User: What surface does this minibinder cover on its target, thymidylate synthase from Aurantiacibacter?

The target sequence, possibly a single domain: MTISENEIVTRNENVVAREVGGETVLLDLEAGTYFGLNAVGGAIWTALEDGPRTLADLCSLVASTFDAPDDVIESDIKALISDLQANGLVA

The starting binder: MIREFDRTAGGSDWTVYVDFDEKKILFYNNEYPEEDEEGYFEVTYFGNFTEEIAKQQIENFLKLRDEFQEEYKKKKAQ

Here is the predicted structure of the unmutated complex.
């Protein structure tokens, strides 16, 4: 599954998040399932709290926060968003 | 590949399995039967999943499990 740069990503509102040790831990309150995210994933999760974001917006946020090459960021974020979609955590 | 860890948290002994292929961590509270949902939970990790990260995630979830269960119960009571 491939997500386009202009596609809107929306966070599932029934998920509780906490930050511990620079990582983010999630509970899906409907499914009762738990998830872990690294610092990059946690930053994306936090950014989606303020509302929907495009993939391009998330890539820009991560690039500015973590000072990493754009092509590596885009590939990693696409893989992450695909995993989150498959698990019902984002739309 | 699956690695086993033992932890003590919240006054309980836990057996924890880390599945590096599926990027999952399986928690079993040894005071509950294996099939009892109160004594079991499963974490799926997104991202590069090393042994160091898995160990950190074990500690994170054991620390937060009771808080998360309270949030879950509050949600279902609404």
């Amino acid at each position: 599954m491939t997500i386009s740069e202009n596609e809107i990503v929306t966070r599932n509102e029934n998920v509780v998040a906490r930050e511990v040790g620079g990582e983010t831990v999630l509970l899906d309150l409907e499914a009762g399932t738990y998830f872990g995210l690294n610092a990059v994933g946690g930053a994306i999760w936090t950014a989606l709290e303020d509302g929907p974001r495009t993939l391009a917006d998330l890539c820009s946020l991560v690039a500015s926060t973590f000072d990493a090459p754009d092509d590596v960021i885009e590939s990693d974020i696409k893989a992450l968003i695909s995993d989150l979609q498959a698990n019902g955590l984002v739309a | 590949m699956i690695r086993e860890f033992d932890r003590t948290a919240g006054g309980s002994d836990w057996t924890v399995y880390v599945d590096f292929d599926e990027k999952k961590i399986l928690f079993y509270n040894n005071e509950y039967p294996e099939e009892d949902e109160e004594g079991y939970f499963e974490v799926t990790y997104f991202g590069n999943f090393t042994e160091e990260i898995a160990k950190q995630q074990i500690e994170n979830f054991l620390k937060l499990r009771d808080e998360f269960q309270e949030e879950y119960k509050k949600k279902k009571a609404q």

Model: It covers a largely hydrophobic face of strands and loops, plus a helical patch around target Leu84. The binder's fourth strand pairs with target Tyr34 and Gly36, while its helix lies across Arg18, Val20 and Val25. All structures and binding effects here are computed, not measured, and may be mistaken.

User: Binder Phe41 rests against target Tyr34. In your opinion, does Phe41→Met push affinity up or down?

Model: Neither direction, the prediction suggests. Methionine also packs against Tyr34, so a flexible hydrophobic chain seems an adequate substitute for the ring. The starting design remains our reference, the best so far.

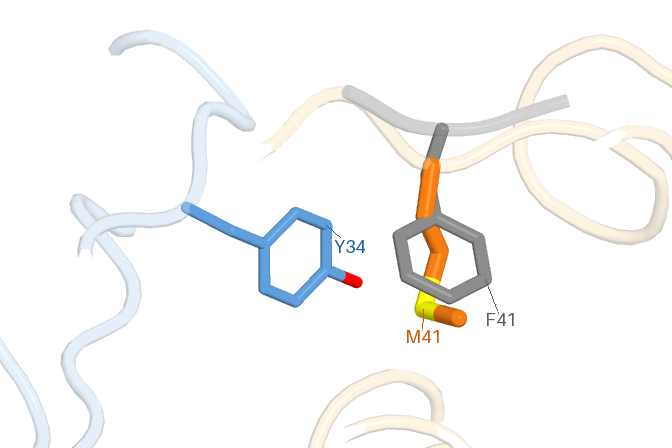
Phe41→Met beside target Tyr34, with the old side chain gray, the new one orange and target residues blue. The close-ups each come from a single predicted structure, whose polar contacts are dashed; the text goes by what most predictions agree on, which may be fewer bonds.

User: How would Tyr72→Met change engagement? The tyrosine lies against target Leu29 and Gly32.

Model: Predicted engagement is about the same, so the reference stays. Methionine reaches target Leu27 instead, perhaps trading one hydrophobic contact for a comparable one.

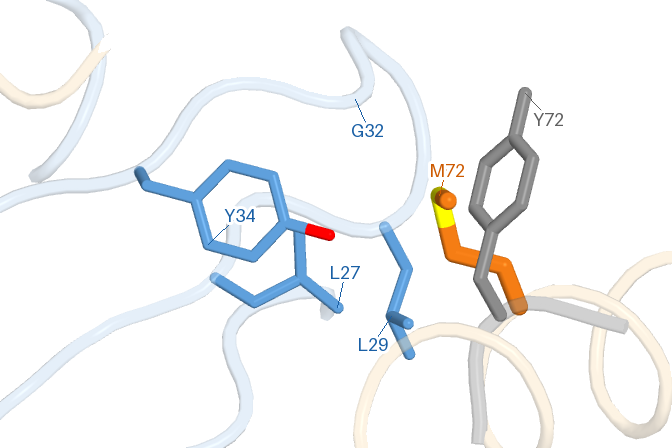
Tyr72→Met with target Leu27, Leu29, Gly32 and Tyr34.

User: Helix residue Leu64 touches target Arg18, Val20 and Val25. Is Leu64→Val likely to make the binder stickier?

Model: Yes, it is predicted to be stickier, and this candidate becomes the reference. Valine keeps only Val25, and binder Glu71 loses its salt bridge to Arg18. However, binder Phe68 gains target Leu26, and binder Glu42 forms a backbone hydrogen bond with Tyr34. The smaller side chain may let its neighbors settle better.

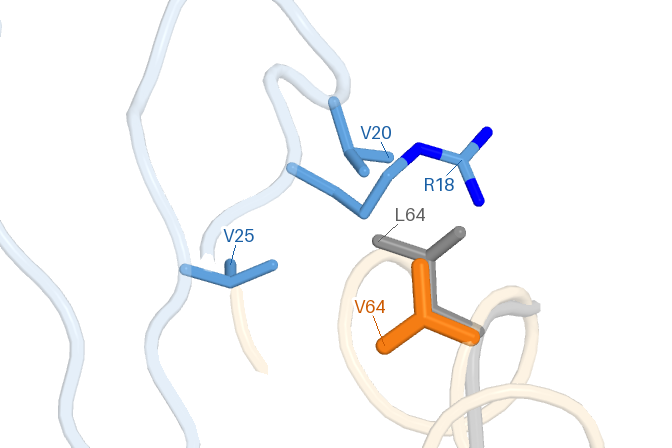
Leu64→Val with target Arg18, Val20 and Val25.

User: Phe46 nestles among target Phe35, Leu37, Leu80, Asp83, Leu84, Asn87 and Leu89. Which binds more tightly, the Phe46→Asn candidate or the reference?

Model: The reference, as modelled. Asparagine preserves the backbone hydrogen bond to target Gly36 but packs only against Leu37 and Leu84. A small polar group probably leaves this greasy pocket underfilled.

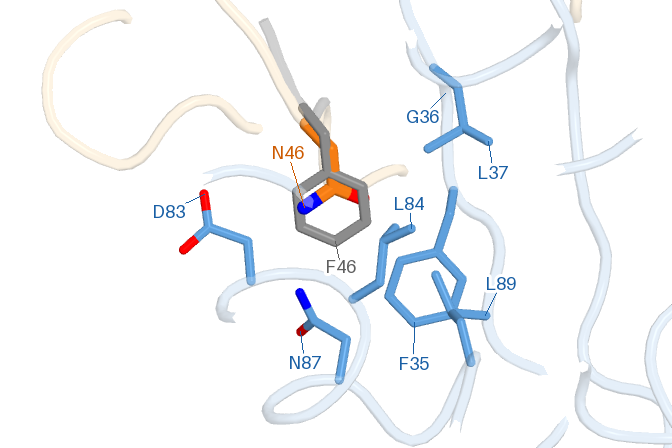
Phe46→Asn with target Phe35, Leu37, Leu84 and neighboring residues.

User: Glu71 now only grazes target Leu29. Which way does Glu71→Leu move affinity?

Model: Up, in the prediction, giving a new reference. Leucine packs against target Val16. With the salt bridge already gone, a nonpolar side chain plausibly suits this hydrophobic edge better than a charge.

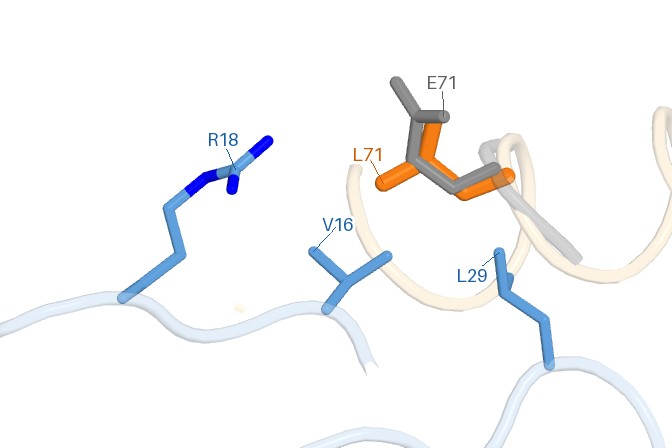
Glu71→Leu with target Val16, Arg18 and Leu29.

User: Gly47, in a binder loop, brushes target Asn38. What does Gly47→Asn do to engagement?

Model: It weakens predicted engagement, so glycine stays. Asparagine packs against Asn38 and hydrogen-bonds to its backbone, which leaves the loss unexplained by contacts. The loop may need glycine's conformational freedom.

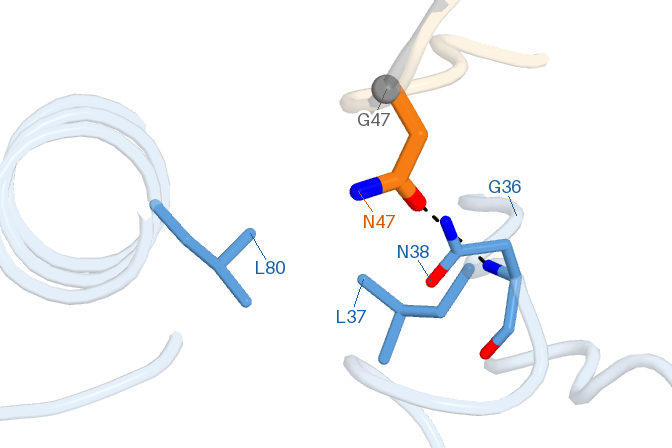
Gly47→Asn with target Gly36, Leu37, Asn38 and Leu80.

User: Binder Glu35 has no lasting target contact, while Lys75 touches target Leu29 and forms a salt bridge with Glu30. Would Glu35→Asp with Lys75→Arg be stickier?

Model: Yes, the pair is expected to be stickier, and both enter the reference. Asp35 remains out of contact. Arg75 keeps lysine's partners and adds a hydrogen bond to target Asn14. Its broad guanidinium group could explain the gain, but neither change is tested alone.

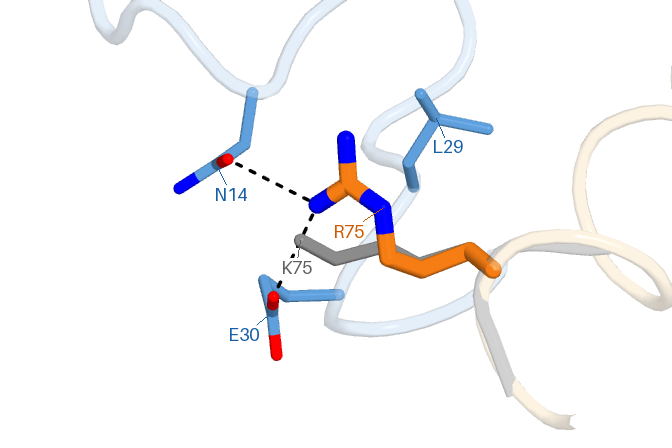
Lys75→Arg with target Asn14, Leu29 and Glu30.

User: Helix residue Ile53 makes no steady contact with the target. How does Ile53→Val compare with the reference for tightness?

Model: They look equivalent in the prediction, and isoleucine is kept. Valine is also off the interface, where losing one carbon apparently matters little.

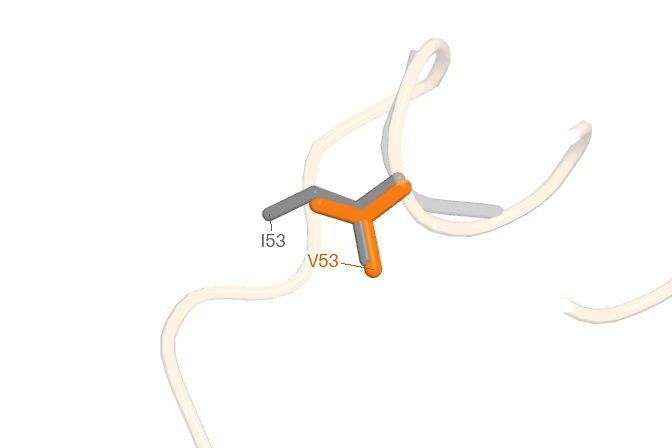
Ile53→Val, with no target residue near enough to draw.

User: Gln69 just skims target Tyr34. Would you expect Gln69→Arg to raise or lower affinity?

Model: Predicted affinity falls, and the change is dropped. Arginine skims Tyr34 too, so the contacts offer no clear reason.

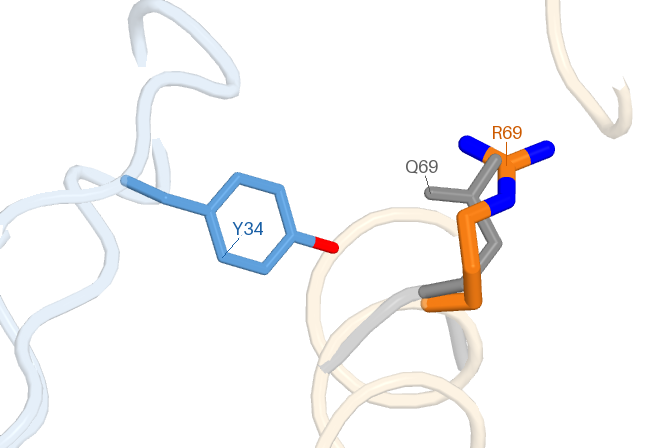
Gln69→Arg beside target Tyr34.

User: Suppose that same change beside Tyr34 accompanies Asn48→Glu, at a loop position without steady target contact. How does engagement respond?

Model: It weakens in the model, so neither is kept. Glu48 finds no partner on the target, and Arg69 again hardly reaches Tyr34. Since arginine is unfavorable alone, it may account for the loss.

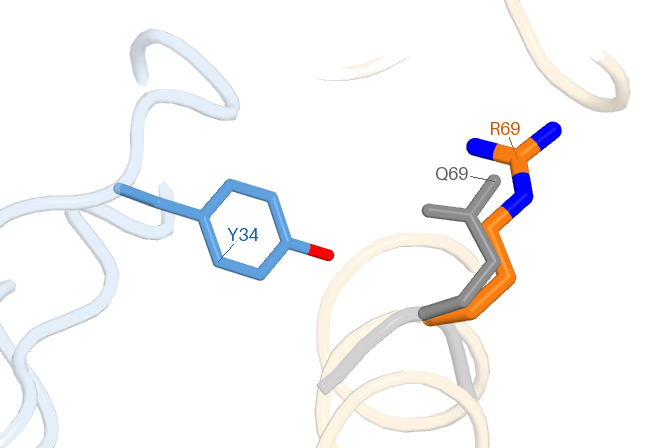
Gln69→Arg beside target Tyr34, in the candidate also carrying Asn48→Glu.

User: In the reference, Arg65 hydrogen-bonds to target Tyr34, and Phe68 packs against Arg18, Val25, Leu26, Leu27 and Tyr34. Are Arg65→Ser and Phe68→Tyr together likely to add stickiness?

Model: No, the candidate is predicted to be far less sticky and is set aside. Ser65 loses contact with the target. Tyr68 swaps Leu26 for Val16 and hydrogen-bonds to the backbone of Arg18 and Val25. The lost Tyr34 bond or the cost of burying a hydroxyl could be responsible; the two cannot be separated here.

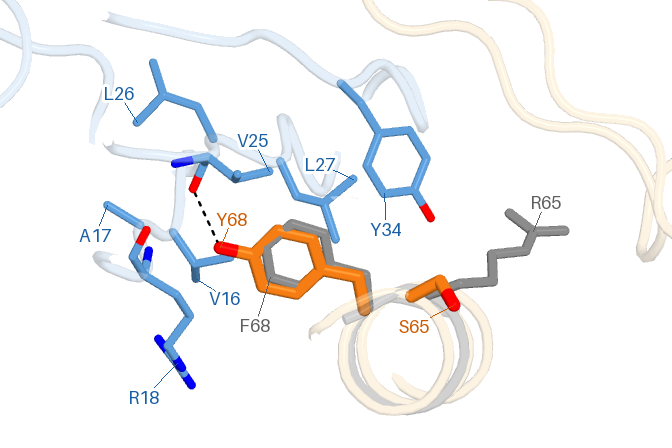
Arg65→Ser and Phe68→Tyr with target Arg18, Val25, Tyr34 and nearby residues.

User: Leu71 now sits lightly against target Val16, Arg18, Leu27 and Leu29. Which holds tighter, Leu71→Ala or the reference?

Model: The reference is predicted to, so leucine stays. Alanine retains only a faint touch on Leu29, and binder Lys63 loses target Val20. Even loose hydrophobic cover seems useful here.

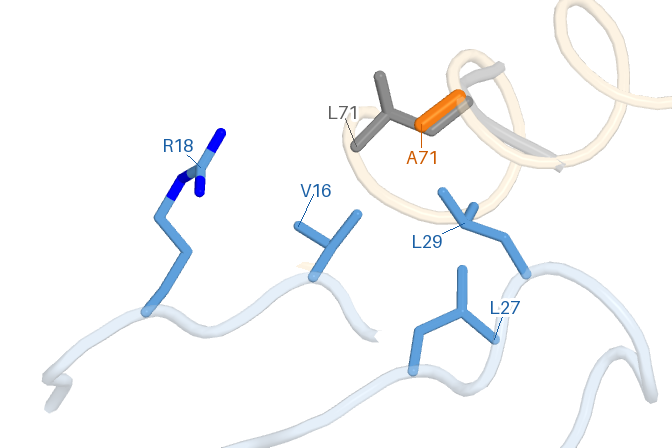
Leu71→Ala with target Val16, Arg18, Leu27 and Leu29.

User: Thr44 pairs through its backbone with target Tyr34 and Gly36 and touches Phe35; Arg75 engages Asn14, Leu29 and Glu30. Do Thr44→Met and Arg75→Asn push affinity up or down?

Model: Down, by the computation, and both are discarded. Met44 keeps threonine's contacts. Asn75 touches Leu29 and bonds to its backbone but loses Asn14 and the Glu30 salt bridge. That loss is a plausible cause, though methionine may contribute.

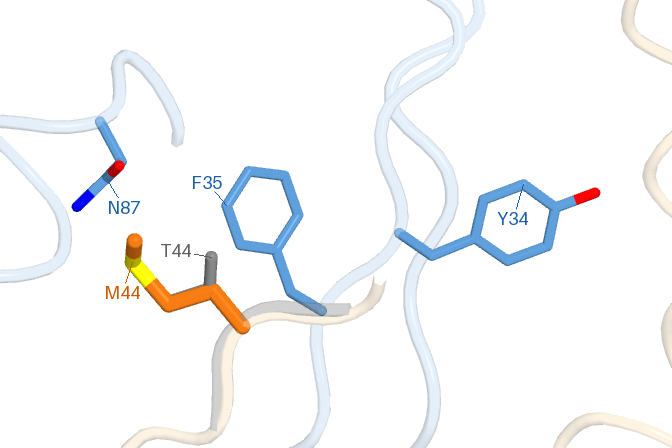
Thr44→Met with target Tyr34, Phe35 and Asn87.

User: Back at Phe41, against target Tyr34, how would Phe41→Tyr affect engagement?

Model: Modelled engagement weakens, so phenylalanine stays. Tyrosine still meets Tyr34, but binder Phe61 loses target Val25, Phe35 and Gly36, despite new contacts elsewhere. Given methionine's earlier neutral result, the added hydroxyl may be what disturbs the packing.

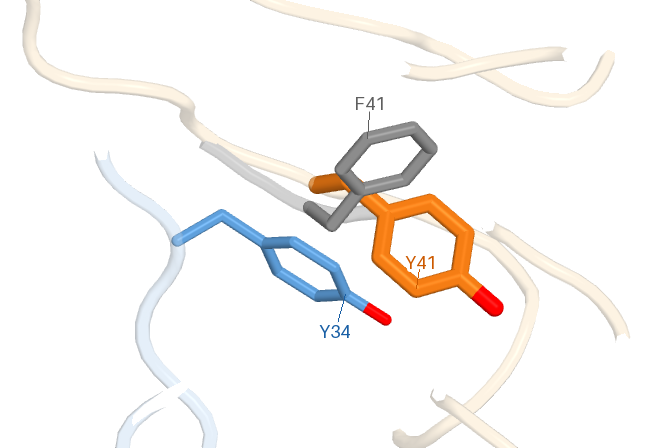
Phe41→Tyr beside target Tyr34.

User: Glu67 packs against target Arg18 and forms a salt bridge with it. Would Glu67→Pro make a stickier binder?

Model: No, a less sticky one is predicted, and the reference stands. Proline loses Arg18 altogether. It lacks both the charge and a backbone amide hydrogen, so it probably also strains the helix.

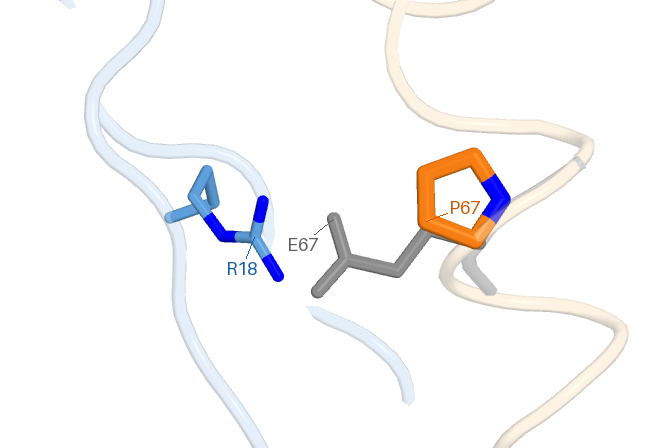
Glu67→Pro beside target Arg18.

User: Gln57 hydrogen-bonds to target Glu23. Between Gln57→Phe and the reference, which binds more tightly?

Model: The prediction favors the reference, which is retained. Phenylalanine packs against Glu23, Val25 and Gly36 but cannot make that bond. Although binder Asn60 picks up Glu23, Phe61 loses Phe35 and Gly36, and Arg65 loses Tyr34. The ring may crowd out existing contacts.

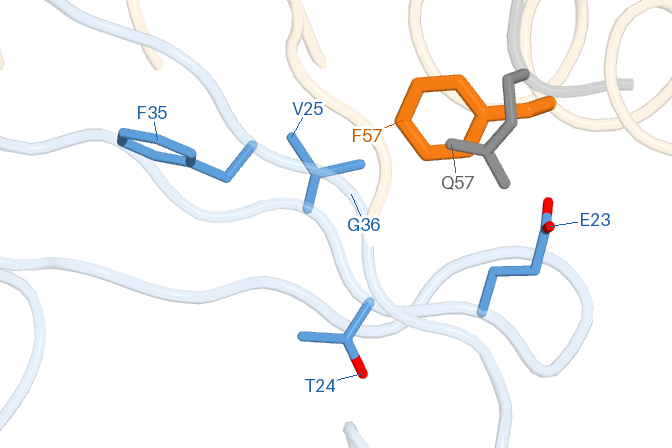
Gln57→Phe with target Glu23, Val25, Gly36 and adjacent residues.

User: With Glu67 bridging to target Arg18 and Leu71 lightly touching the patch around Val16, where do Glu67→Gly and Leu71→Tyr send affinity?

Model: Sharply down, as predicted, so neither carries forward. Tyr71 packs against Val16 and Leu29, but Gly67 loses Arg18. Binder Asn60 also loses its hydrogen bond to Val20, Lys63 its packing there, and Tyr45 its bond to Glu23. Glycine may loosen the helix as well as removing the charge, though tyrosine could share the blame.

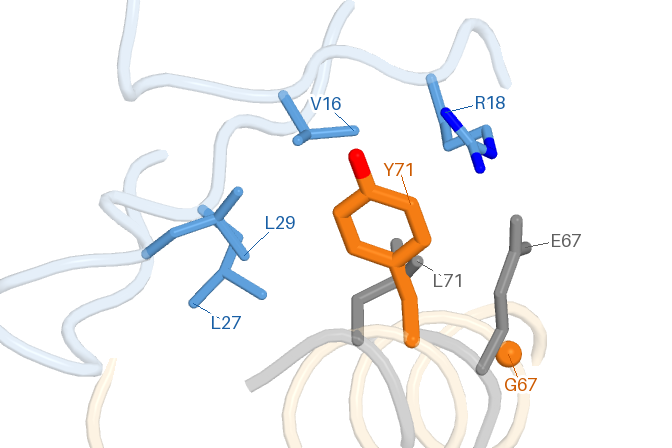
Glu67→Gly and Leu71→Tyr with target Val16, Arg18, Leu27 and Leu29.

User: Which design is best overall, and what does this target want from a binder?

Model: The best carries Glu35→Asp, Leu64→Val, Glu71→Leu and Lys75→Arg. It is predicted to bind far better than the start, with a confidently modelled interface.

Its sequence: MIREFDRTAGGSDWTVYVDFDEKKILFYNNEYPEDDEEGYFEVTYFGNFTEEIAKQQIENFLKVRDEFQELYKKRKAQ

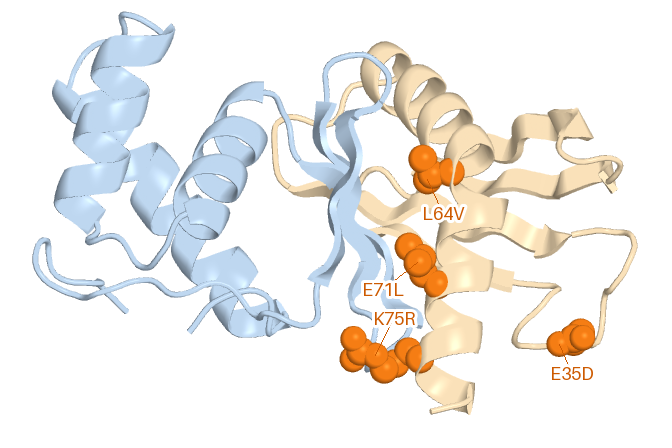
The final complex, with the target pale blue, the binder pale orange and side chains differing from the start as orange spheres.

The predictions favor a binder strand paired with target Tyr34 and Gly36, with a large hydrophobic residue, Phe46, filling the pocket beside Leu84 and glycine following it. Along the binder's helix, Phe61 and Phe68 cover the hydrophobic face, with compact valine favored at 64 and leucine at 71. Methionine appears tolerated at 41 and 72.

Around that core, the favored design supplies polar partners: Gln57 for target Glu23, Arg65 for Tyr34, acidic Glu67 for Arg18, and basic Arg75 for Glu30 and Asn14. The evidence at 65 and 75 comes only from paired changes.

The predictions argue against a small polar residue at 46, tyrosine at 41, phenylalanine at 57, arginine at 69, alanine at 71 and helix breakers at 67. They favor preserving the fit of neighboring residues over simply adding contacts.